# Mutating a minibinder against a Maritimibacter tail assembly protein

The surface this binder covers is built from short stretches of helix, several strands and the loops around them, and it mixes aromatic, aliphatic and charged side chains. It belongs to a putative tail assembly protein from Maritimibacter, possibly a single domain of it.

Target: MHWSERWLGKPYAVLGRGPDAFDCLGLFMAVQNAEFGLSLDYGLVPLGPAEEDARARHIGAWRKVGVARQGDAVLIRHGRGWHVGVALDNSRMLHCTEPASVIEPYRSPKWGKRLEGVYTYVH

Starting binder, a helical design of 69 residues: LSKEQLRAVRASLRGQVELTIEAKEAGANIDFVRIILYIFLAGYARAVRDDPEGRRAAEEIRALLRRLD

Predicted complex (target, then binder):
């Protein structure tokens, strides 16, 4: 079973961090932590060391790349803000938007002009 | 969404903004992190607009984020 299958159909919620519902960043963090061994913890904990640790790891670890590999961050302009997904490959991403998480193309006409970049985590 | 999650988002957002300021001044590429922070700040500030403690925190974080200008 591909790792992405258990993350499909998760309802979208503003500032959602799971396990029941996610916004795009909540799903991104959950997938990175569960499937790719990261310790991202933005916004789900009270004031404390976890936010500082997540901030430090986030700042030093992501490198912009031209060709996405599985697990890379896909950063896309969306509305007045930005949207993030997790790459399955150089063509498709898992992400959470209304009404629920899905897999879809990010280089298509729908998303492609809004793609700012792909970022790979360097351990 | 819970009041507890809003408090956690506030703390994480402030920390991220502070680091982003430092990273930009050091010449690092902050595009990915800065964009996440704008998304977070906008959502957080709106969610806490009727909470005086939350509004003060959002205003402090906004002031920090403006230093990236």
């Amino acid at each position: 079973m591909h790792w992405s299958e258990r993350w499909l159909g998760k309802p979208y919620a503003v500032l959602g961090r799971g396990p029941d519902a996610f916004d795009c960043l909540g799903l991104f963090m959950a997938v990175q932590n569960a499937e790719f061994g990261l310790s991202l913890d933005y916004g789900l904990v009270p004031l404390g060391p976890a936010e500082e640790d997540a901030r430090a790891r986030h700042i030093g670890a992501w490198r912009k790349v031209g060709v996405a590999r599985q697990g890379d961050a896909v950063l896309i302009r969306h509305g007045r803000g930005w949207h993030v997904g997790v790459a399955l490959d150089n063509s498709r991403m898992l992400h959470c938007t209304e009404p629920a998480s899905v897999i879809e193309p990010y280089r298509s006409p729908k998303w492609g002009k809004r793609l700012e970049g792909v970022y790979t985590y360097v351990h | 969404l819970s009041k507890e999650q809003l408090r956690a988002v506030r703390a994480s957002l402030r920390g991220q903004v502070e680091l982003t300021i430092e990273a930009k001044e050091a010449g690092a590429n902050i595009d990915f992190v800065r964009i996440i922070l704008y998304i977070f700040l906008a959502g957080y500030a709106r969610a806490v607009r009727d909470d005086p403690e939350g509004r003060r925190a959002a205003e402090e974080i906004r002031a920090l984020l403006r230093r990236l200008d």

All structures and outcomes here are computed, not measured. Each mutant is compared with the parent, the best design up to that point. The first parent cannot be placed on the target with any confidence.

## Gly15→Ala

Against the target, the Gly15→Ala form is predicted to perform on a par with the parent. Alanine generally suits a helix better than glycine, but this change in the binder's first helix leaves the docking uncertain and is not kept.

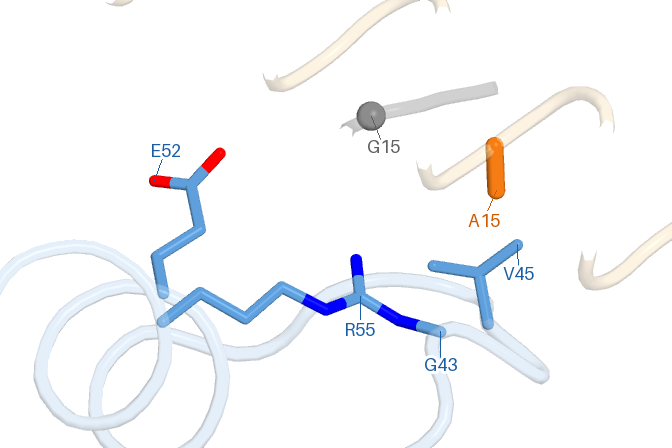
Gly15→Ala near the target's Val45, Glu52 and Arg55, with the old side chain gray, the new one orange and target residues blue. The close-ups each come from a single predicted structure, whose polar contacts are dashed; the description keeps to bonds found in a majority of the models.

## Phe40→Gln

The sequence containing Phe40→Gln is expected to bind about as tightly as the parent. An aromatic ring in the second helix becomes a polar amide, but with neither version reliably docked, the tie says little about the position.

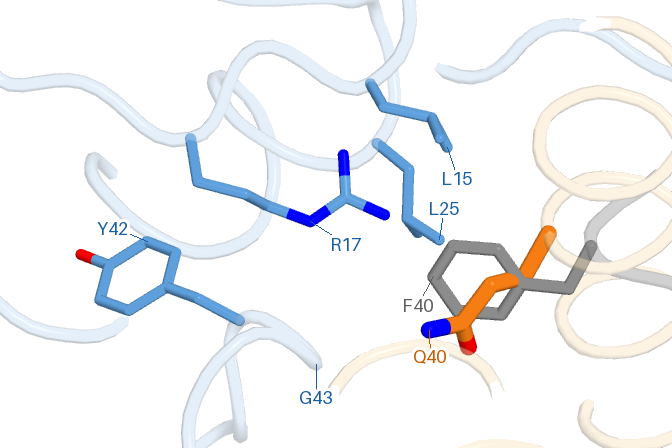
Phe40→Gln with the target's Leu15, Leu25 and Tyr42.

## Arg67→Gln

The Arg67→Gln variant is predicted to bind much like the parent. Removing a positive charge from the third helix yields no trustworthy placement.

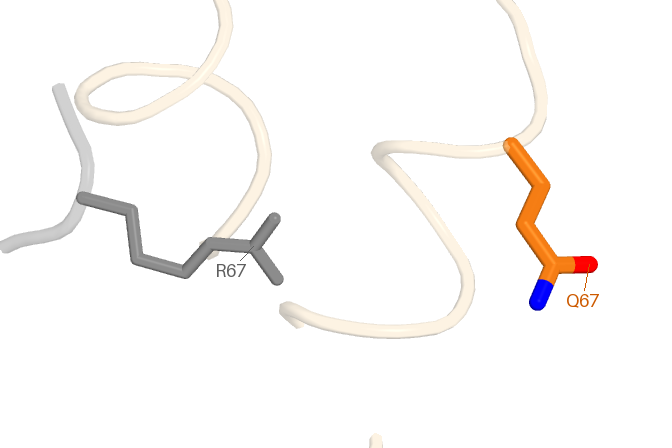
Arg67→Gln, with the old binder overlaid on the new pose and no target residue close enough to draw.

## Val33→Gln

Carrying Val33→Gln, the binder forms a modelled interaction that roughly matches the parent's. A longer, polar side chain in the second helix leaves the pose unresolved.

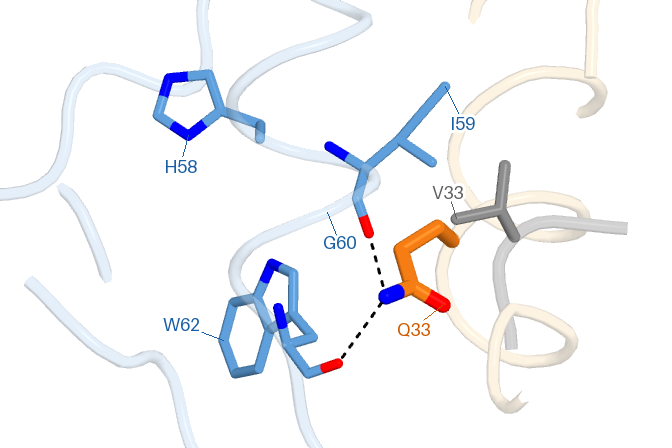
Val33→Gln with the target's His58, Ile59 and Trp62.

## Gln5→Ile

With Gln5→Ile, the predicted interaction is essentially undisturbed. Extra hydrophobic surface early in the first helix does not settle the binder onto a site.

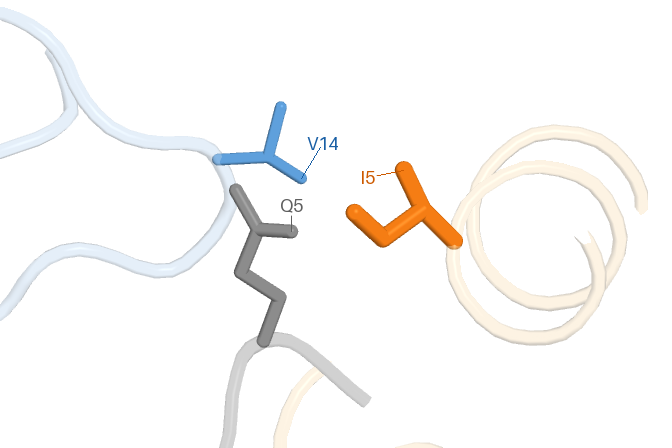
Gln5→Ile near the target's Val14, with the old binder overlaid on the new pose.

## Ala47→Trp

For Ala47→Trp, computed binding holds about level. Even a large ring here in the second helix gives no dependable pose, so the starting design remains the parent.

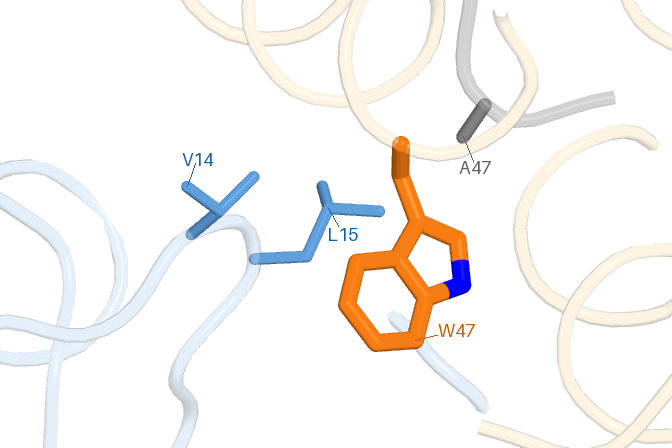
Ala47→Trp with the target's Val14 and Leu15.

## Phe32→Trp

The Phe32→Trp form is predicted to perform far better than the parent. The binder now docks convincingly, with this second-helix tryptophan against the target's Phe28, Tyr42, Trp62, Ala73, Leu75 and Tyr119. The larger indole ring probably fills this aromatic-rich pocket more completely than phenylalanine can. This mutant becomes the parent.

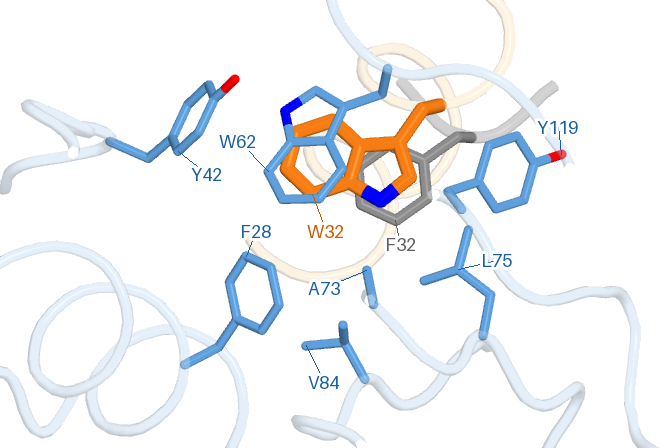
Phe32→Trp among the target's Phe28, Tyr42, Trp62, Ala73, Leu75 and Tyr119.

## Ile39→Tyr

The sequence containing Ile39→Tyr is expected to bind far more loosely. In the parent, this second-helix isoleucine nestles against the target's Leu25, Trp82, His83 and Val84. With tyrosine, the binder no longer docks reliably, perhaps because the site cannot accommodate a long, rigid ring with a polar tip. Isoleucine stays.

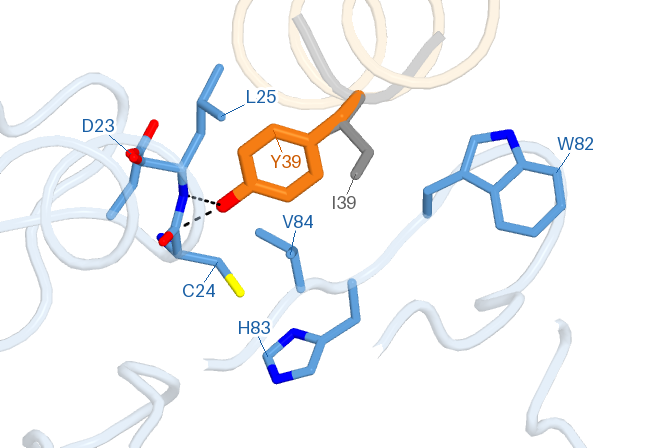
Ile39→Tyr with the target's Leu25, Trp82, His83 and Val84.

## Ser12→Met

The Ser12→Met variant is predicted to bind more weakly than the parent. From the first helix, serine hydrogen-bonds to the backbone of the target's Gly43 and lies against loop residues Leu44, Val45 and Pro46. Methionine touches Gly43, Val45 and Pro46 but gives up the hydrogen bond and the Leu44 contact. A small hydroxyl seems to suit this loop better than hydrophobic bulk, and serine is retained.

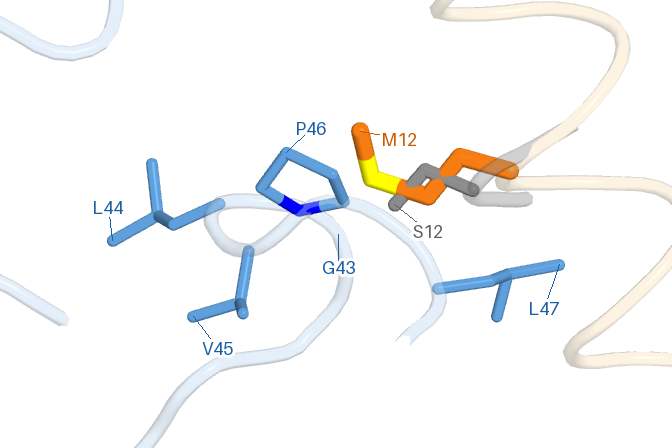
Ser12→Met beside the target loop from Gly43 to Leu47.

## Ile35→Ala

Carrying Ile35→Ala, the binder forms a stronger modelled interaction than the parent. Both side chains touch the target's Leu75 and Trp82, so the differences lie elsewhere. Binder Leu37 now reaches target Tyr42, and binder Ile39 reaches target Cys24, while binder Leu1 and Phe40 lose contact with target Leu15 and Gly43, respectively. The smaller residue may let the second helix seat more comfortably. The mutation is carried forward alongside Trp32.

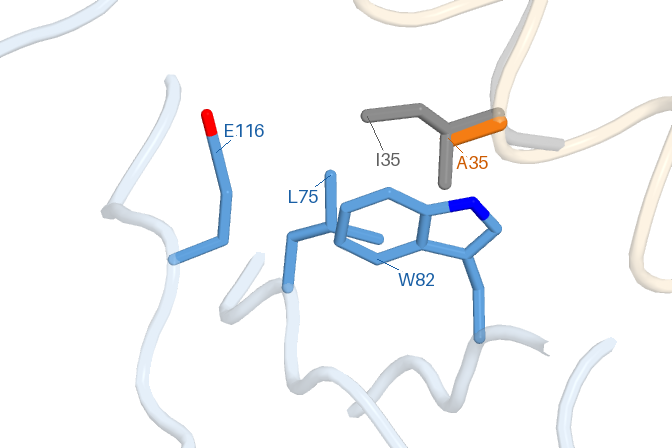
Ile35→Ala with the target's Leu75 and Trp82.

## Phe40→Ala

With Phe40→Ala, the predicted interaction is undermined. The binder's phenylalanine rests on the target's Leu15, Leu25, Tyr42 and Leu44, whereas alanine only grazes that patch. The first helix also trades contacts: its Ser12 gains a hydrogen bond to target Arg55, but its Val9 loses a backbone one to target Leu44. Now that the binder is docked, the ring appears to fill useful hydrophobic space, and it stays.

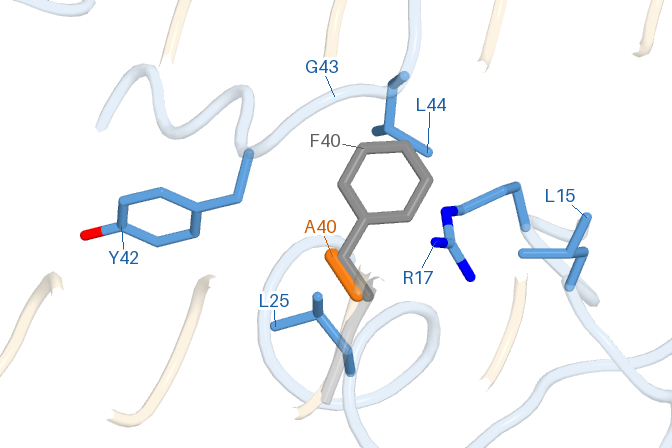
Phe40→Ala with the target's Leu15, Leu25, Tyr42 and Leu44.

## Trp32→Leu

For Trp32→Leu, computed binding worsens sharply. Leucine touches the target's Trp62, Leu75 and Tyr119 but misses Phe28 and Ala73, which tryptophan reaches. The binder shifts, and its Val9 and Ser12 lose their hydrogen bonds to the target's loop backbone. Hydrophobicity alone seems insufficient for this pocket, so tryptophan remains.

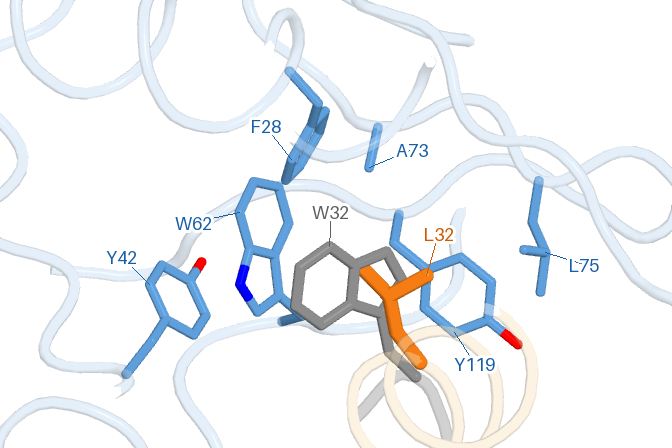
Trp32→Leu with the target's Phe28, Trp62, Ala73, Leu75 and Tyr119.

## Gln16→Tyr

The Gln16→Tyr form is predicted to perform about as well as the parent. This first-helix glutamine lies against the target's Tyr42 and Arg55, and tyrosine keeps both while adding Ile59. The binder's Trp32 and Ile39 gain packing too, but its Leu19 lets go of target Arg55 and Ile59, and its Leu37 of target Tyr42. Gains and losses plausibly cancel, and the parent is unchanged.

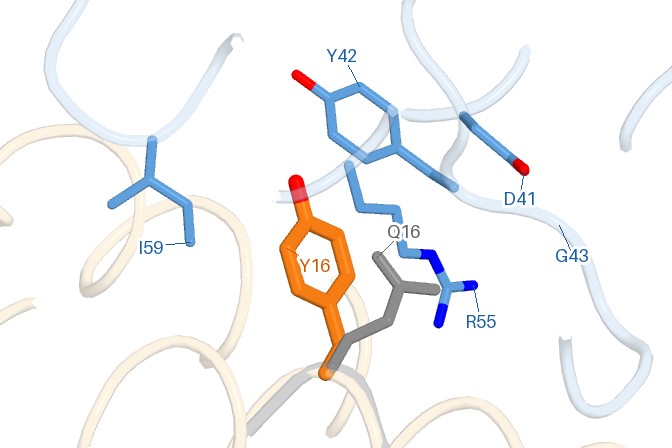
Gln16→Tyr with the target's Tyr42, Arg55 and Ile59.

## Tyr44→His

The sequence containing Tyr44→His is expected to bind much more loosely. Either residue at this second-helix position merely brushes the target's Leu15, so direct contacts do not explain the drop. Elsewhere, some new hydrogen bonds form, but the binder's Gln16 and Leu19 lose packing on target Arg55. Tyrosine may help organize the binder itself, and it is kept.

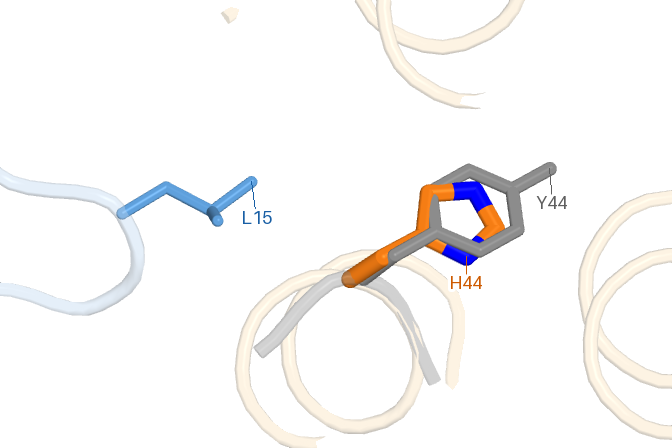
Tyr44→His near the target's Leu15.

## Val17→Ile

The Val17→Ile variant is predicted to bind more strongly than the parent. Neither side chain at this first-helix position touches the target consistently, so the effect is probably indirect, perhaps through packing between the binder's helices. Binder Val33 gains contact with target Tyr42, and binder Ile39 with target Leu25.

On the other hand, the first helix loses its packing on target Arg55 and a backbone hydrogen bond to target Leu44, and binder Arg66 approaches the like-charged target Arg80. The contacts only partly account for the result. This mutant becomes the parent.

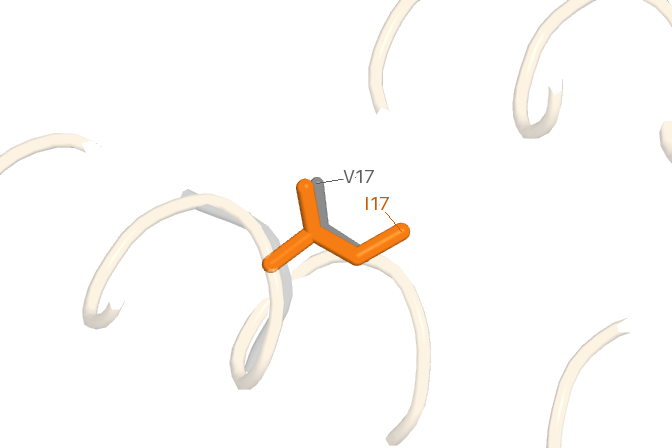
Val17→Ile, with no target residue close enough to draw.

## Trp32→Phe

Carrying Trp32→Phe, the binder forms a far weaker modelled interaction. Tryptophan spans the target's Phe28, Trp62, Ala73 and Tyr119, while with phenylalanine the docking becomes uncertain again. Ala35 and Ile17 apparently cannot compensate for the smaller ring, so the reversion is dropped.

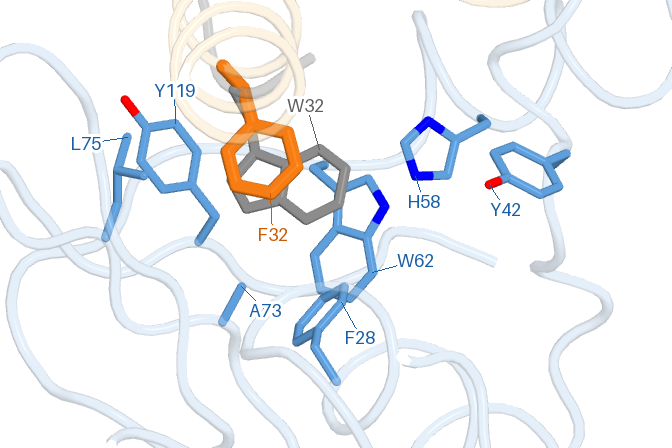
Trp32→Phe with the target's Phe28, Trp62, Ala73 and Tyr119.

## Leu37→Asn

With Leu37→Asn, the predicted interaction is weakened. This second-helix leucine leans on the target's Tyr42, whereas asparagine makes no lasting contact. The binder's Leu19 regains target Arg55, but its Gln16 loses a hydrogen bond to the backbone of target Asp41. A short polar amide is probably a poorer partner for the tyrosine ring, and leucine stays.

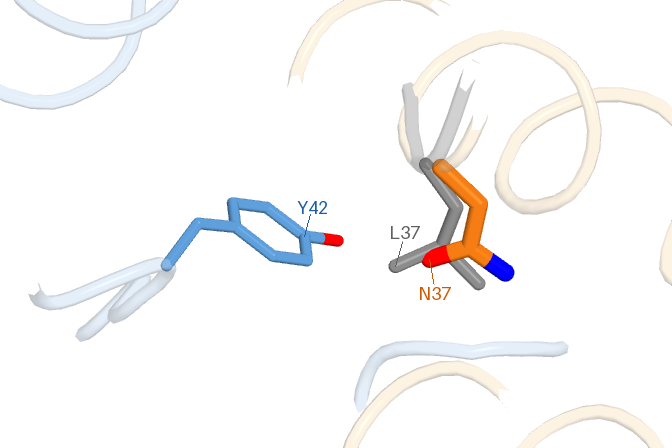
Leu37→Asn beside the target's Tyr42.

## What this target wants

The best design combines Val17→Ile, Phe32→Trp and Ile35→Ala. It docks with confidence and is predicted to bind far better than the start.

Final binder: LSKEQLRAVRASLRGQIELTIEAKEAGANIDWVRAILYIFLAGYARAVRDDPEGRRAAEEIRALLRRLD

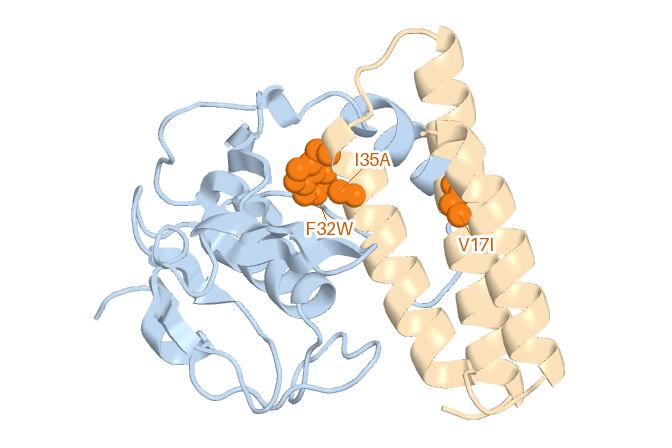
The final complex, with the target pale blue, the binder pale orange and the side chains that differ from the start as orange spheres.

The predictions favor a hydrophobic second helix anchored by tryptophan at binder position 32, in the pocket formed by the target's Phe28, Trp62, Ala73 and Tyr119. Along that helix, they prefer small alanine at 35, leucine at 37, aliphatic isoleucine at 39 and a phenylalanine ring at 40. Binder Val33, Ile36 and Tyr38 extend this face, and binder Arg46 forms a salt bridge with target Glu98, though no mutant in the docked pose tests them.

In the first helix, the models favor a small hydrogen-bonding residue at 12, facing the backbone of target Gly43, and accept glutamine or tyrosine at 16. Binder Ile17 and Tyr44 are also preferred despite making little or no target contact.

The predictions argue against smaller side chains at binder positions 32 and 40, bulkier ones at 12, 35 and 39, asparagine at 37 and histidine at 44. Binder Arg62 and Arg66 both sit near target Arg80, a possible repulsion that remains untested.